Researcher: The target is a macroglobulin domain-containing protein from Chloroflexota.
Target sequence: MNIDFFDSKDVPQPRANIKIERLEAKPYPDGWRIKLMIDVTPFQDRPSLEVRVLTAQGREVAELSIIETMHRAMEFTVHVRGVSSPVGDYVVEADLYYDDRATPQDKQQIPFSIQPAAANN
Starting binder sequence: QDDGDYVDVDFYVQLRNRTIRLPFRAPADERRFRVDVRLDPRTNEYTVEIFTRDGRSRMFVFPARPGDPLELDVTVERRR

Computed backbone of the complex, before any changes:
């Protein structure tokens, strides 16, 4: 029998306390797909998120809208589009909001890179 | 119509007791959209991905509720 502990961050929180707790991007070996891992604070009310993947030059190559998620821990696959090669440097940006997408209450961004398929150079 | 060659387009997904609005910015001359729809049985979430012919896409994820249909009815409206 397992005894479960709840620490304070696992208790569902009111809207004002909800933040993005994890944002990660892992390219698939093909370089064209990206696994996004997104965690948010456990919530009483379901938040929404706007997620974008940008090249270093600011070009959007993927967009994901998450509407009133039911899950604090999320994983999605997105495709890089609109470039001739996926190799390069990127930023994933995530905005967390409730009522107005233009007024997010939390914003996070992380850089990542997509490497050529041959990793032993 | 906002930034030059792009306009706002609303996609509406009709569900049992609700309508989900999916806002999308499309090239002003776009007349047809490819829409991929699926329901993930692990998470009980719909995924809707909308494509334009210029290679852009946007993916939307939203939860299913009891009684929502297996096949979605999606309509589109250009905003003015």
């Amino acid at each position: 029998m397992n005894i479960d502990f709840f620490d304070s961050k696992d208790v569902p929180q009111p809207r004002a306390n909800i933040k993005i707790e994890r944002l990660e991007a892992k390219p698939y070996p093909d370089g064209w797909r990206i696994k996004l891992m997104i965690d948010v604070t456990p919530f009483q009310d379901r938040p929404s998120l706007e997620v974008r993947v940008l090249t270093a030059q600011g070009r959007e190559v993927a967009e994901l809208s998450i509407i009133e998620t039911m899950h604090r821990a999320m994983e999605f696959t997105v495709h890089v589009r609109g470039v001739s090669s996926p190799v390069g440097d990127y930023v994933v940006e995530a905005d967390l909001y409730y009522d107005d997408r233009a007024t997010p209450q939390d914003k996070q961004q992380i850089p990542f890179s997509i490497q050529p398929a041959a990793a032993n150079n | 119509q906002d930034d030059g060659d792009y306009v706002d387009v609303d996609f509406y997904v009709q569900l049992r007791n609700r309508t989900i609005r999916l806002p999308f910015r499309a090239p002003a001359d776009e007349r047809r959209f490819r829409v991929d729809v699926r329901l993930d049985p692990r998470t009980n979430e719909y995924t809707v991905e909308i494509f334009t012919r210029d290679g852009r896409s946007r993916m939307f994820v939203f939860p299913a509720r009891p009684g929502d249909p297996l096949e979605l009815d999606v309509t589109v409206e250009r905003r003015r």
Structures and outcomes here are all computed: a model's score for the predicted interface, not a laboratory assay, settles each verdict. Take p.Val61Pro first, in the binder's strand 5. What does this mutation do?

Modeller: It is predicted to weaken binding, so the starting binder remains the working design. Val61 pairs backbone to backbone with the target's Ser65 and Ile67, and its side chain rests on the target's Phe76. Proline has no backbone N–H, so it probably cannot sustain that strand pairing. The variant's placement on the target is too uncertain to read new contacts.

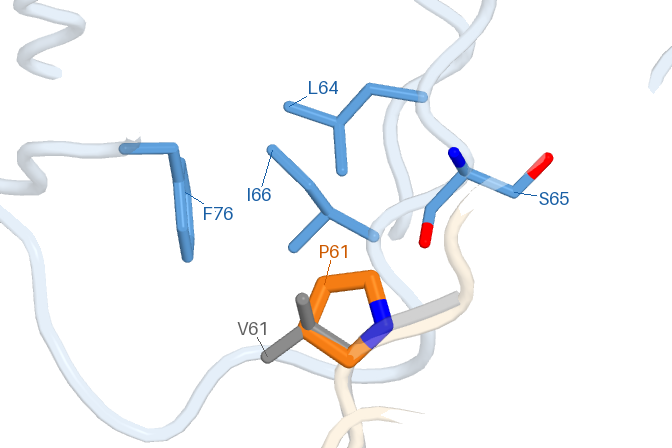
p.Val61Pro laid onto the earlier pose near target Leu64, Ser65, Ile66 and Phe76; the old side chain is gray, the new one orange and the target's residues blue. Each close-up shows one of several predicted models, with close polar atoms joined by dashes; the text counts only contacts that most of the models share.

Researcher: Next, two mutations together: p.Thr43Ala in a loop and p.Phe62Met in strand 5.

Modeller: The pair is predicted to weaken binding, and neither is kept. In the working design, Thr43 makes a hydrogen bond to the target's His71 through its backbone, while Phe62 only grazes the target's Ile67. Alanine still has a backbone that could make such a bond, so the old contacts don't explain the loss. The model gives no trustworthy pose for the variant, and the two effects can't be separated.

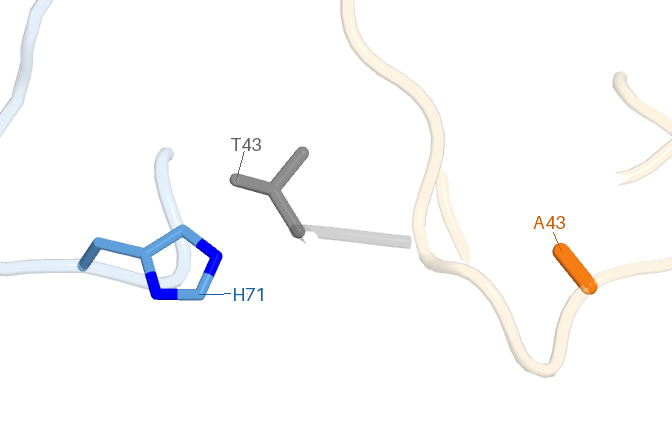
p.Thr43Ala laid onto the earlier pose, with the target's His71.

Researcher: What about p.Arg65His, in the loop just after strand 5?

Modeller: This one is predicted to strengthen binding and joins the working design. Arg65 sits close to the target's Arg46, positive facing positive. His65 instead forms a hydrogen bond to Arg46. Relief from the like charge, along with the new polar contact, is a plausible reason.

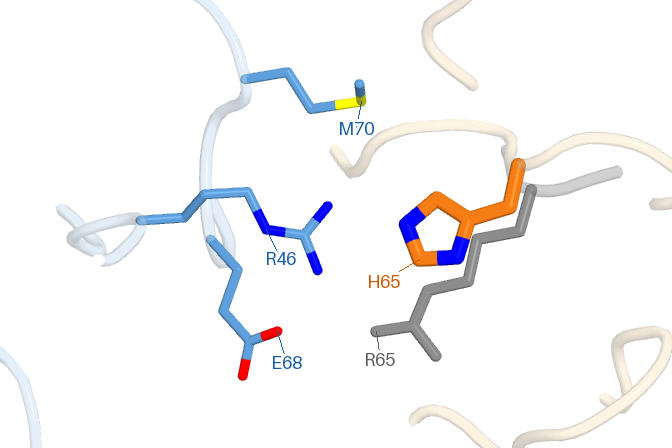
p.Arg65His with the target's Arg46, Glu68 and Met70.

Researcher: And p.Phe60Met, back in strand 5?

Modeller: It is predicted to weaken binding by a large margin, so Phe60 stays. That phenylalanine packs against the target's Ser65. Methionine is also hydrophobic but lacks the aromatic ring, which may matter here. With no dependable pose for the variant, that remains a guess.

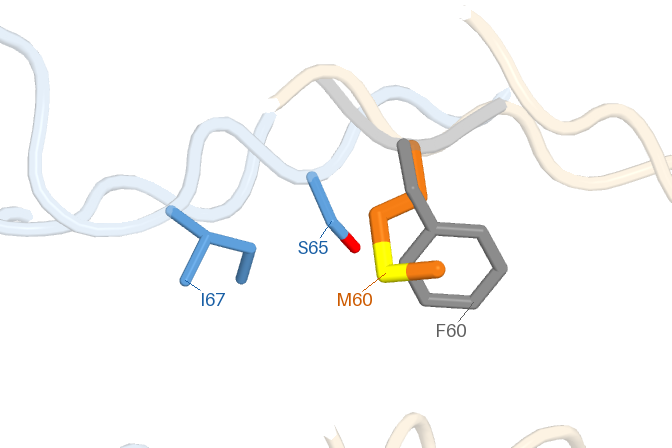
p.Phe60Met laid onto the earlier pose, with the target's Ser65 and Ile67.

Researcher: Near the end of the same strand, how does p.Pro63Leu fare?

Modeller: Badly: a large predicted weakening, and the working design keeps Pro63. The proline packs on the target's Met70. Leucine is hydrophobic too, so lost greasiness can't be the explanation, and the variant's position on the target is too unsure to supply another.

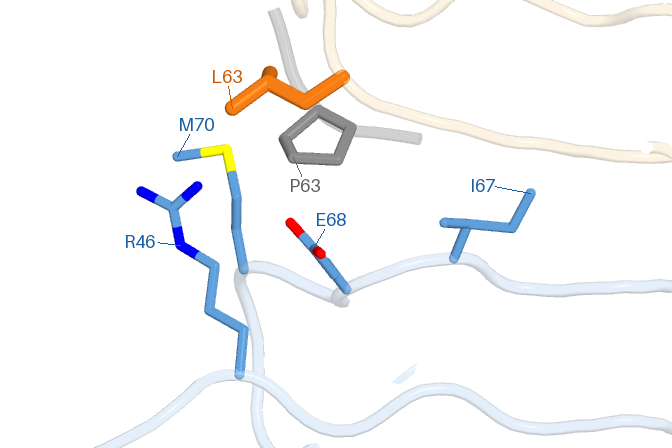
p.Pro63Leu laid onto the earlier pose, with the target's Arg46, Ile67, Glu68 and Met70.

Researcher: Now p.Phe60Met returns, this time alongside p.Pro63Trp.

Modeller: Together they are predicted to strengthen binding, and both are carried forward. Where Pro63 touched only Met70, Trp63 packs across the target's Ile66, Glu68, Thr69, Met70, His71 and Phe76. Met60 now lies against Ser65 and Ile67. Thr43 loses its backbone hydrogen bond to His71, evidently a tolerable cost. The broad aromatic surface of tryptophan likely helps, since Met60 beside Pro63 did so poorly. Still, p.Pro63Trp has not been tested without Met60.

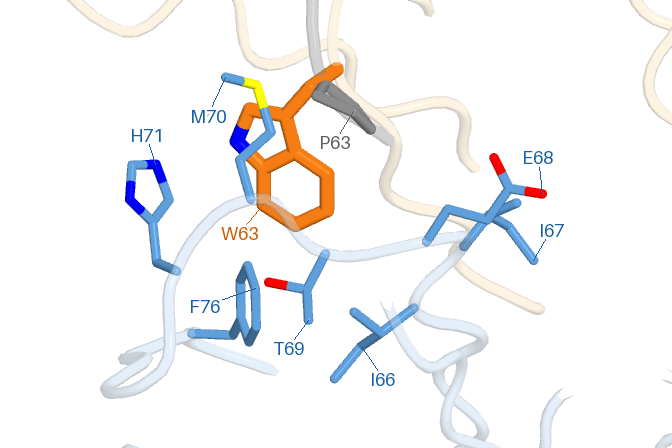
p.Pro63Trp, from the variant that also carries p.Phe60Met, with the target's Ile66, Ile67, Glu68, Thr69, Met70, His71 and Phe76.

Researcher: Two loop mutations next: p.Arg53Ser and p.His65Tyr.

Modeller: The pair is predicted to strengthen binding, so the working design takes on both. Position 53 has no lasting contact with the target before or after. At 65, the histidine's hydrogen bond to Arg46 gives way to tyrosine packing on Met70. A larger aromatic ring meeting a hydrophobic side chain may be the benefit, but the variant doesn't show how much each mutation contributes.

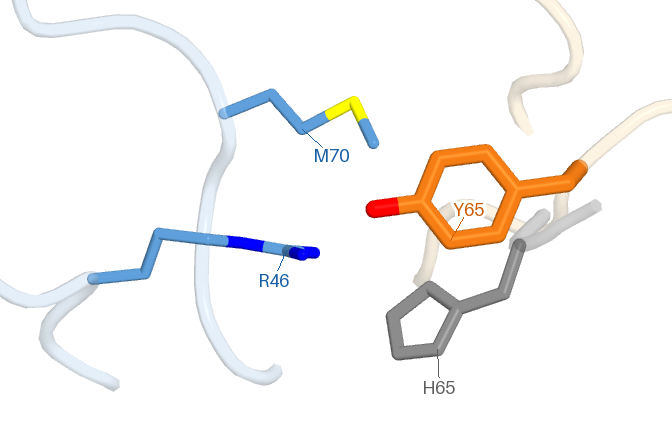
p.His65Tyr with the target's Arg46 and Met70.

Researcher: Does p.Val74Met, in strand 6, matter?

Modeller: Yes, it is predicted to strengthen binding, and it is kept. The contacts don't say why: neither valine nor methionine holds a steady contact with the target. Any effect would have to be indirect, perhaps through the binder's own packing.

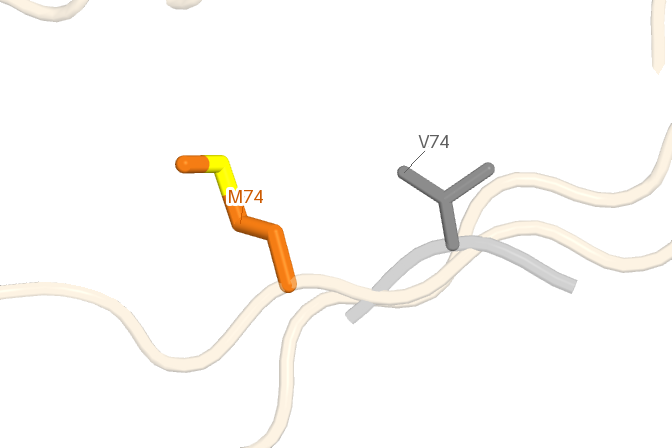
p.Val74Met, with the old binder laid onto the new pose and no target residue close enough to be drawn.

Researcher: In strand 5 again, consider p.Met59Ile.

Modeller: Predicted binding is about unchanged, so the working design retains Met59. Both residues keep the backbone pairing with the target's Glu63 and Ser65, and both pack on Leu64. Isoleucine also reaches Val78, with no clear predicted gain. One hydrophobic side chain seems to serve about as well as the other.

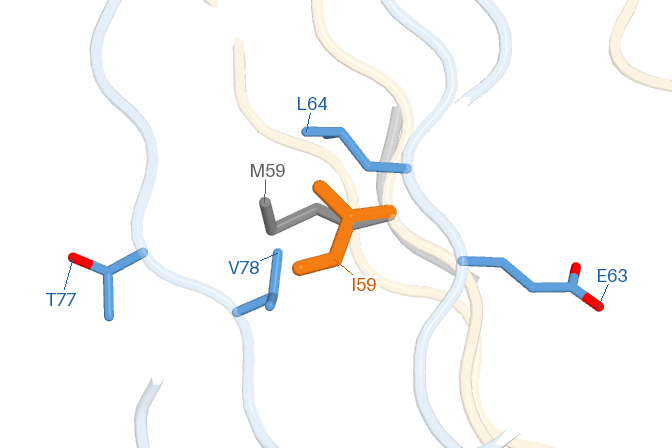
p.Met59Ile with the target's Glu63, Leu64, Thr77 and Val78.

Researcher: What if strand 2 takes p.Pro23Tyr while strand 5 takes p.Val61Phe?

Modeller: The combination is predicted to weaken binding greatly, and neither mutation is adopted. Yet the contacts look at least as rich. Tyr23 keeps proline's backbone hydrogen bond to the target's Arg101 and its packing there. Phe61 keeps the backbone pairing with Ser65 and Ile67, stays on Phe76, and adds Leu64 and Ile66. Arg58 even gains a salt bridge with the target's Glu50, though it also comes near Arg101, another positive charge. The contact list doesn't account for so large a drop, nor does it show which mutation is responsible.

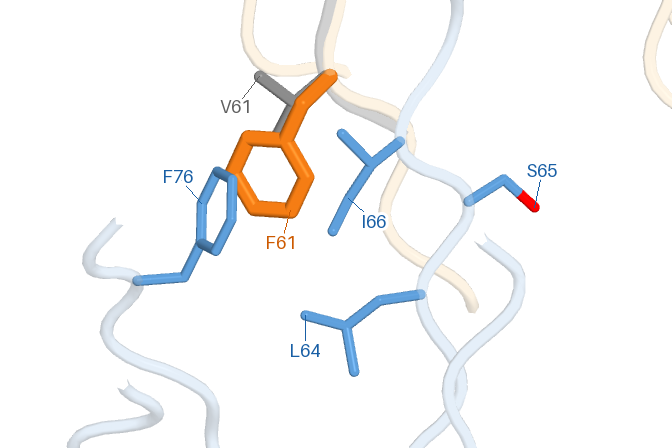
p.Val61Phe, from the variant that also carries p.Pro23Tyr, with the target's Leu64, Ser65, Ile66 and Phe76.

Researcher: A smaller step in strand 2: p.Ile20Val.

Modeller: It is predicted to weaken binding, so Ile20 stays. Both side chains pack on the target's Ile67. Valine is one carbon smaller, and may simply cover less of that hydrophobic surface.

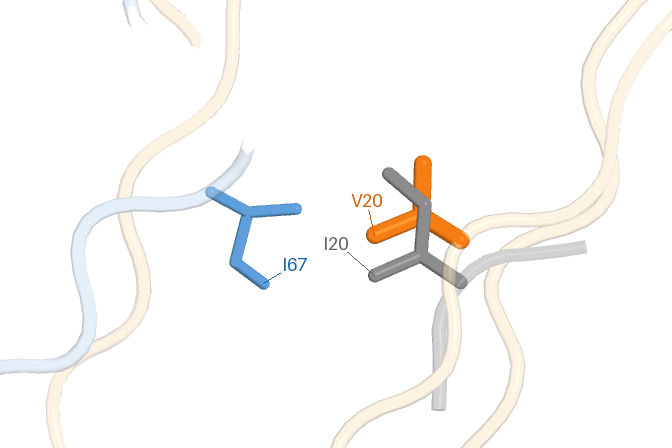
p.Ile20Val with the target's Ile67.

Researcher: Then p.Glu49Arg in strand 4 with p.Arg56Lys in strand 5?

Modeller: Predicted binding weakens, and the working design is left as it was. Glu49 forms a salt bridge with the target's Arg81; Arg49 loses it and makes only a marginal contact with Thr77. Phe51 also stops packing on Arg81, while Met59 picks up Phe76. Lys56 no longer sits near the target's Arg59, as Arg56 did. Giving up a negative charge opposite Arg81 is a likely cause, though the second mutation blurs the picture.

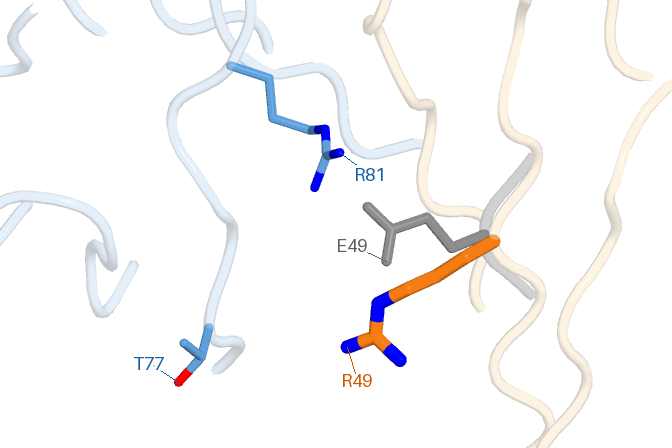
p.Glu49Arg, from the variant that also carries p.Arg56Lys, with the target's Thr77 and Arg81.

Researcher: Does the charge at position 45, also in strand 4, tolerate p.Glu45Asp?

Modeller: Not according to the model, which predicts weaker binding; Glu45 is retained. The charge is the same, but aspartate is one carbon shorter. Glu45 has only a fleeting contact with the target's Phe76, and Asp45 has none that lasts. That is a thin basis for explaining the result.

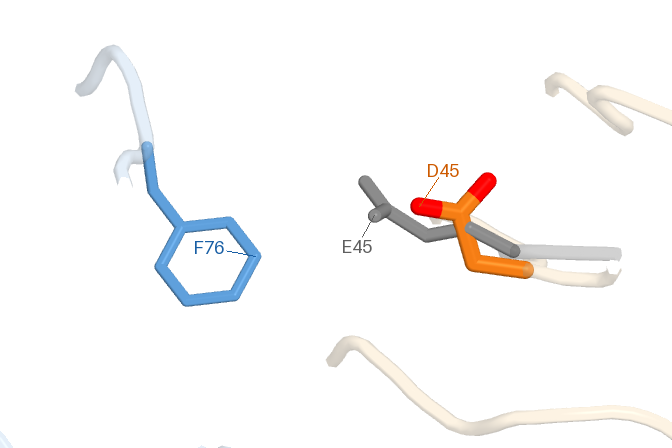
p.Glu45Asp with the target's Phe76.

Researcher: Position 56 on its own, then, with the charge reversed: p.Arg56Glu.

Modeller: This too is predicted to weaken binding, and Arg56 remains. Arg56 lies near the target's Arg59, a like-charge pairing that glutamate might be expected to improve. Instead, Glu56 makes only slight contact with Glu60 and Arg81. The contacts leave the loss unexplained.

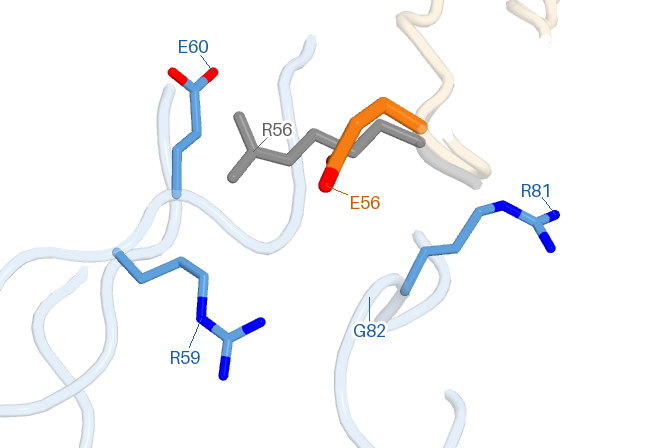
p.Arg56Glu with the target's Arg59, Glu60, Arg81 and Gly82.

Researcher: And p.Arg56Glu combined with p.Ala64Arg in the loop after the strand?

Modeller: The pair is predicted to weaken binding, so neither enters the working design. This time Glu56 does form a salt bridge with Arg59, and that isn't enough. Ala64's faint contact with Met70 disappears on the change to arginine, and Arg58 no longer packs on the target's Glu63. Those losses may outweigh the new bridge, but the variant can't assign the blame.

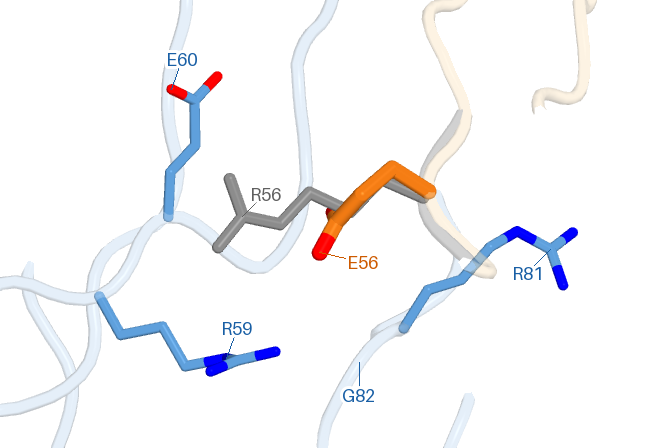
p.Arg56Glu, from the variant that also carries p.Ala64Arg, with the target's Arg59, Glu60, Arg81 and Gly82.

Researcher: What does a larger aromatic do in strand 4, with p.Phe51Trp?

Modeller: It is predicted to weaken binding, and Phe51 is kept. Tryptophan still packs on the target's Arg81, and Arg56 moves out of Arg59's vicinity. Neither observation explains the loss; extra aromatic size simply brings no predicted benefit here.

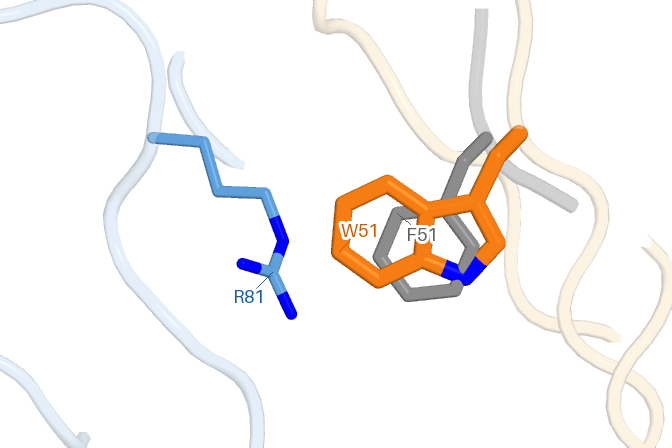
p.Phe51Trp with the target's Arg81.

Researcher: Which design stands at the end, and how does it compare with the start?

Modeller: The best is the working design carrying p.Arg53Ser, p.Phe60Met, p.Pro63Trp, p.Arg65Tyr and p.Val74Met. Its binding is predicted to be far stronger than the starting binder's.
Final binder sequence: QDDGDYVDVDFYVQLRNRTIRLPFRAPADERRFRVDVRLDPRTNEYTVEIFTSDGRSRMMVFWAYPGDPLELDMTVERRR

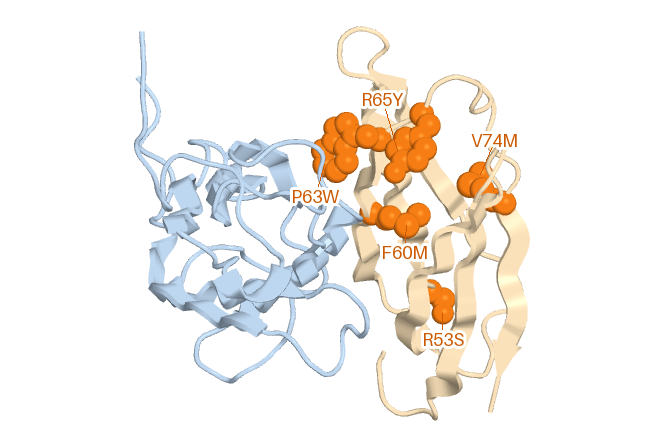
The whole final complex, with the target pale blue, the binder pale orange and the side chains that differ from the start shown as orange spheres.

Researcher: So what does this target want from a binder?

Modeller: The predictions favor a strand laid along the target's edge, with the backbones of Met59 and Val61 pairing with Glu63, Ser65 and Ile67. Position 59 accepts either methionine or isoleucine. Position 61 is best left as valine: proline loses, and so does phenylalanine, though only alongside a change at 23.

The hydrophobic patch around Ile66, Met70 and Phe76 seems to suit a broad aromatic at 63, where tryptophan does well together with Met60. Leucine at 63, and Met60 beside proline, both do poorly. Nearby, Ile20 is favored over the smaller valine against Ile67.

Around the target's arginines, charge helps only in places. Glu49 opposite Arg81 looks worth keeping, and Phe51 beside it is preferred to tryptophan. At 65, near Arg46, histidine improves on arginine, and tyrosine does better still in a variant that also changes position 53. But Arg56 is best left alone despite its closeness to Arg59, because glutamate loses even when it forms a salt bridge there.

The predictions therefore advise against breaking the strand pairing, placing a positive charge at 65, or trusting a longer contact list by itself. The gain from Met74, which touches nothing on the target, is a reminder that contacts tell only part of the story. Whether any of these designs really binds remains unknown.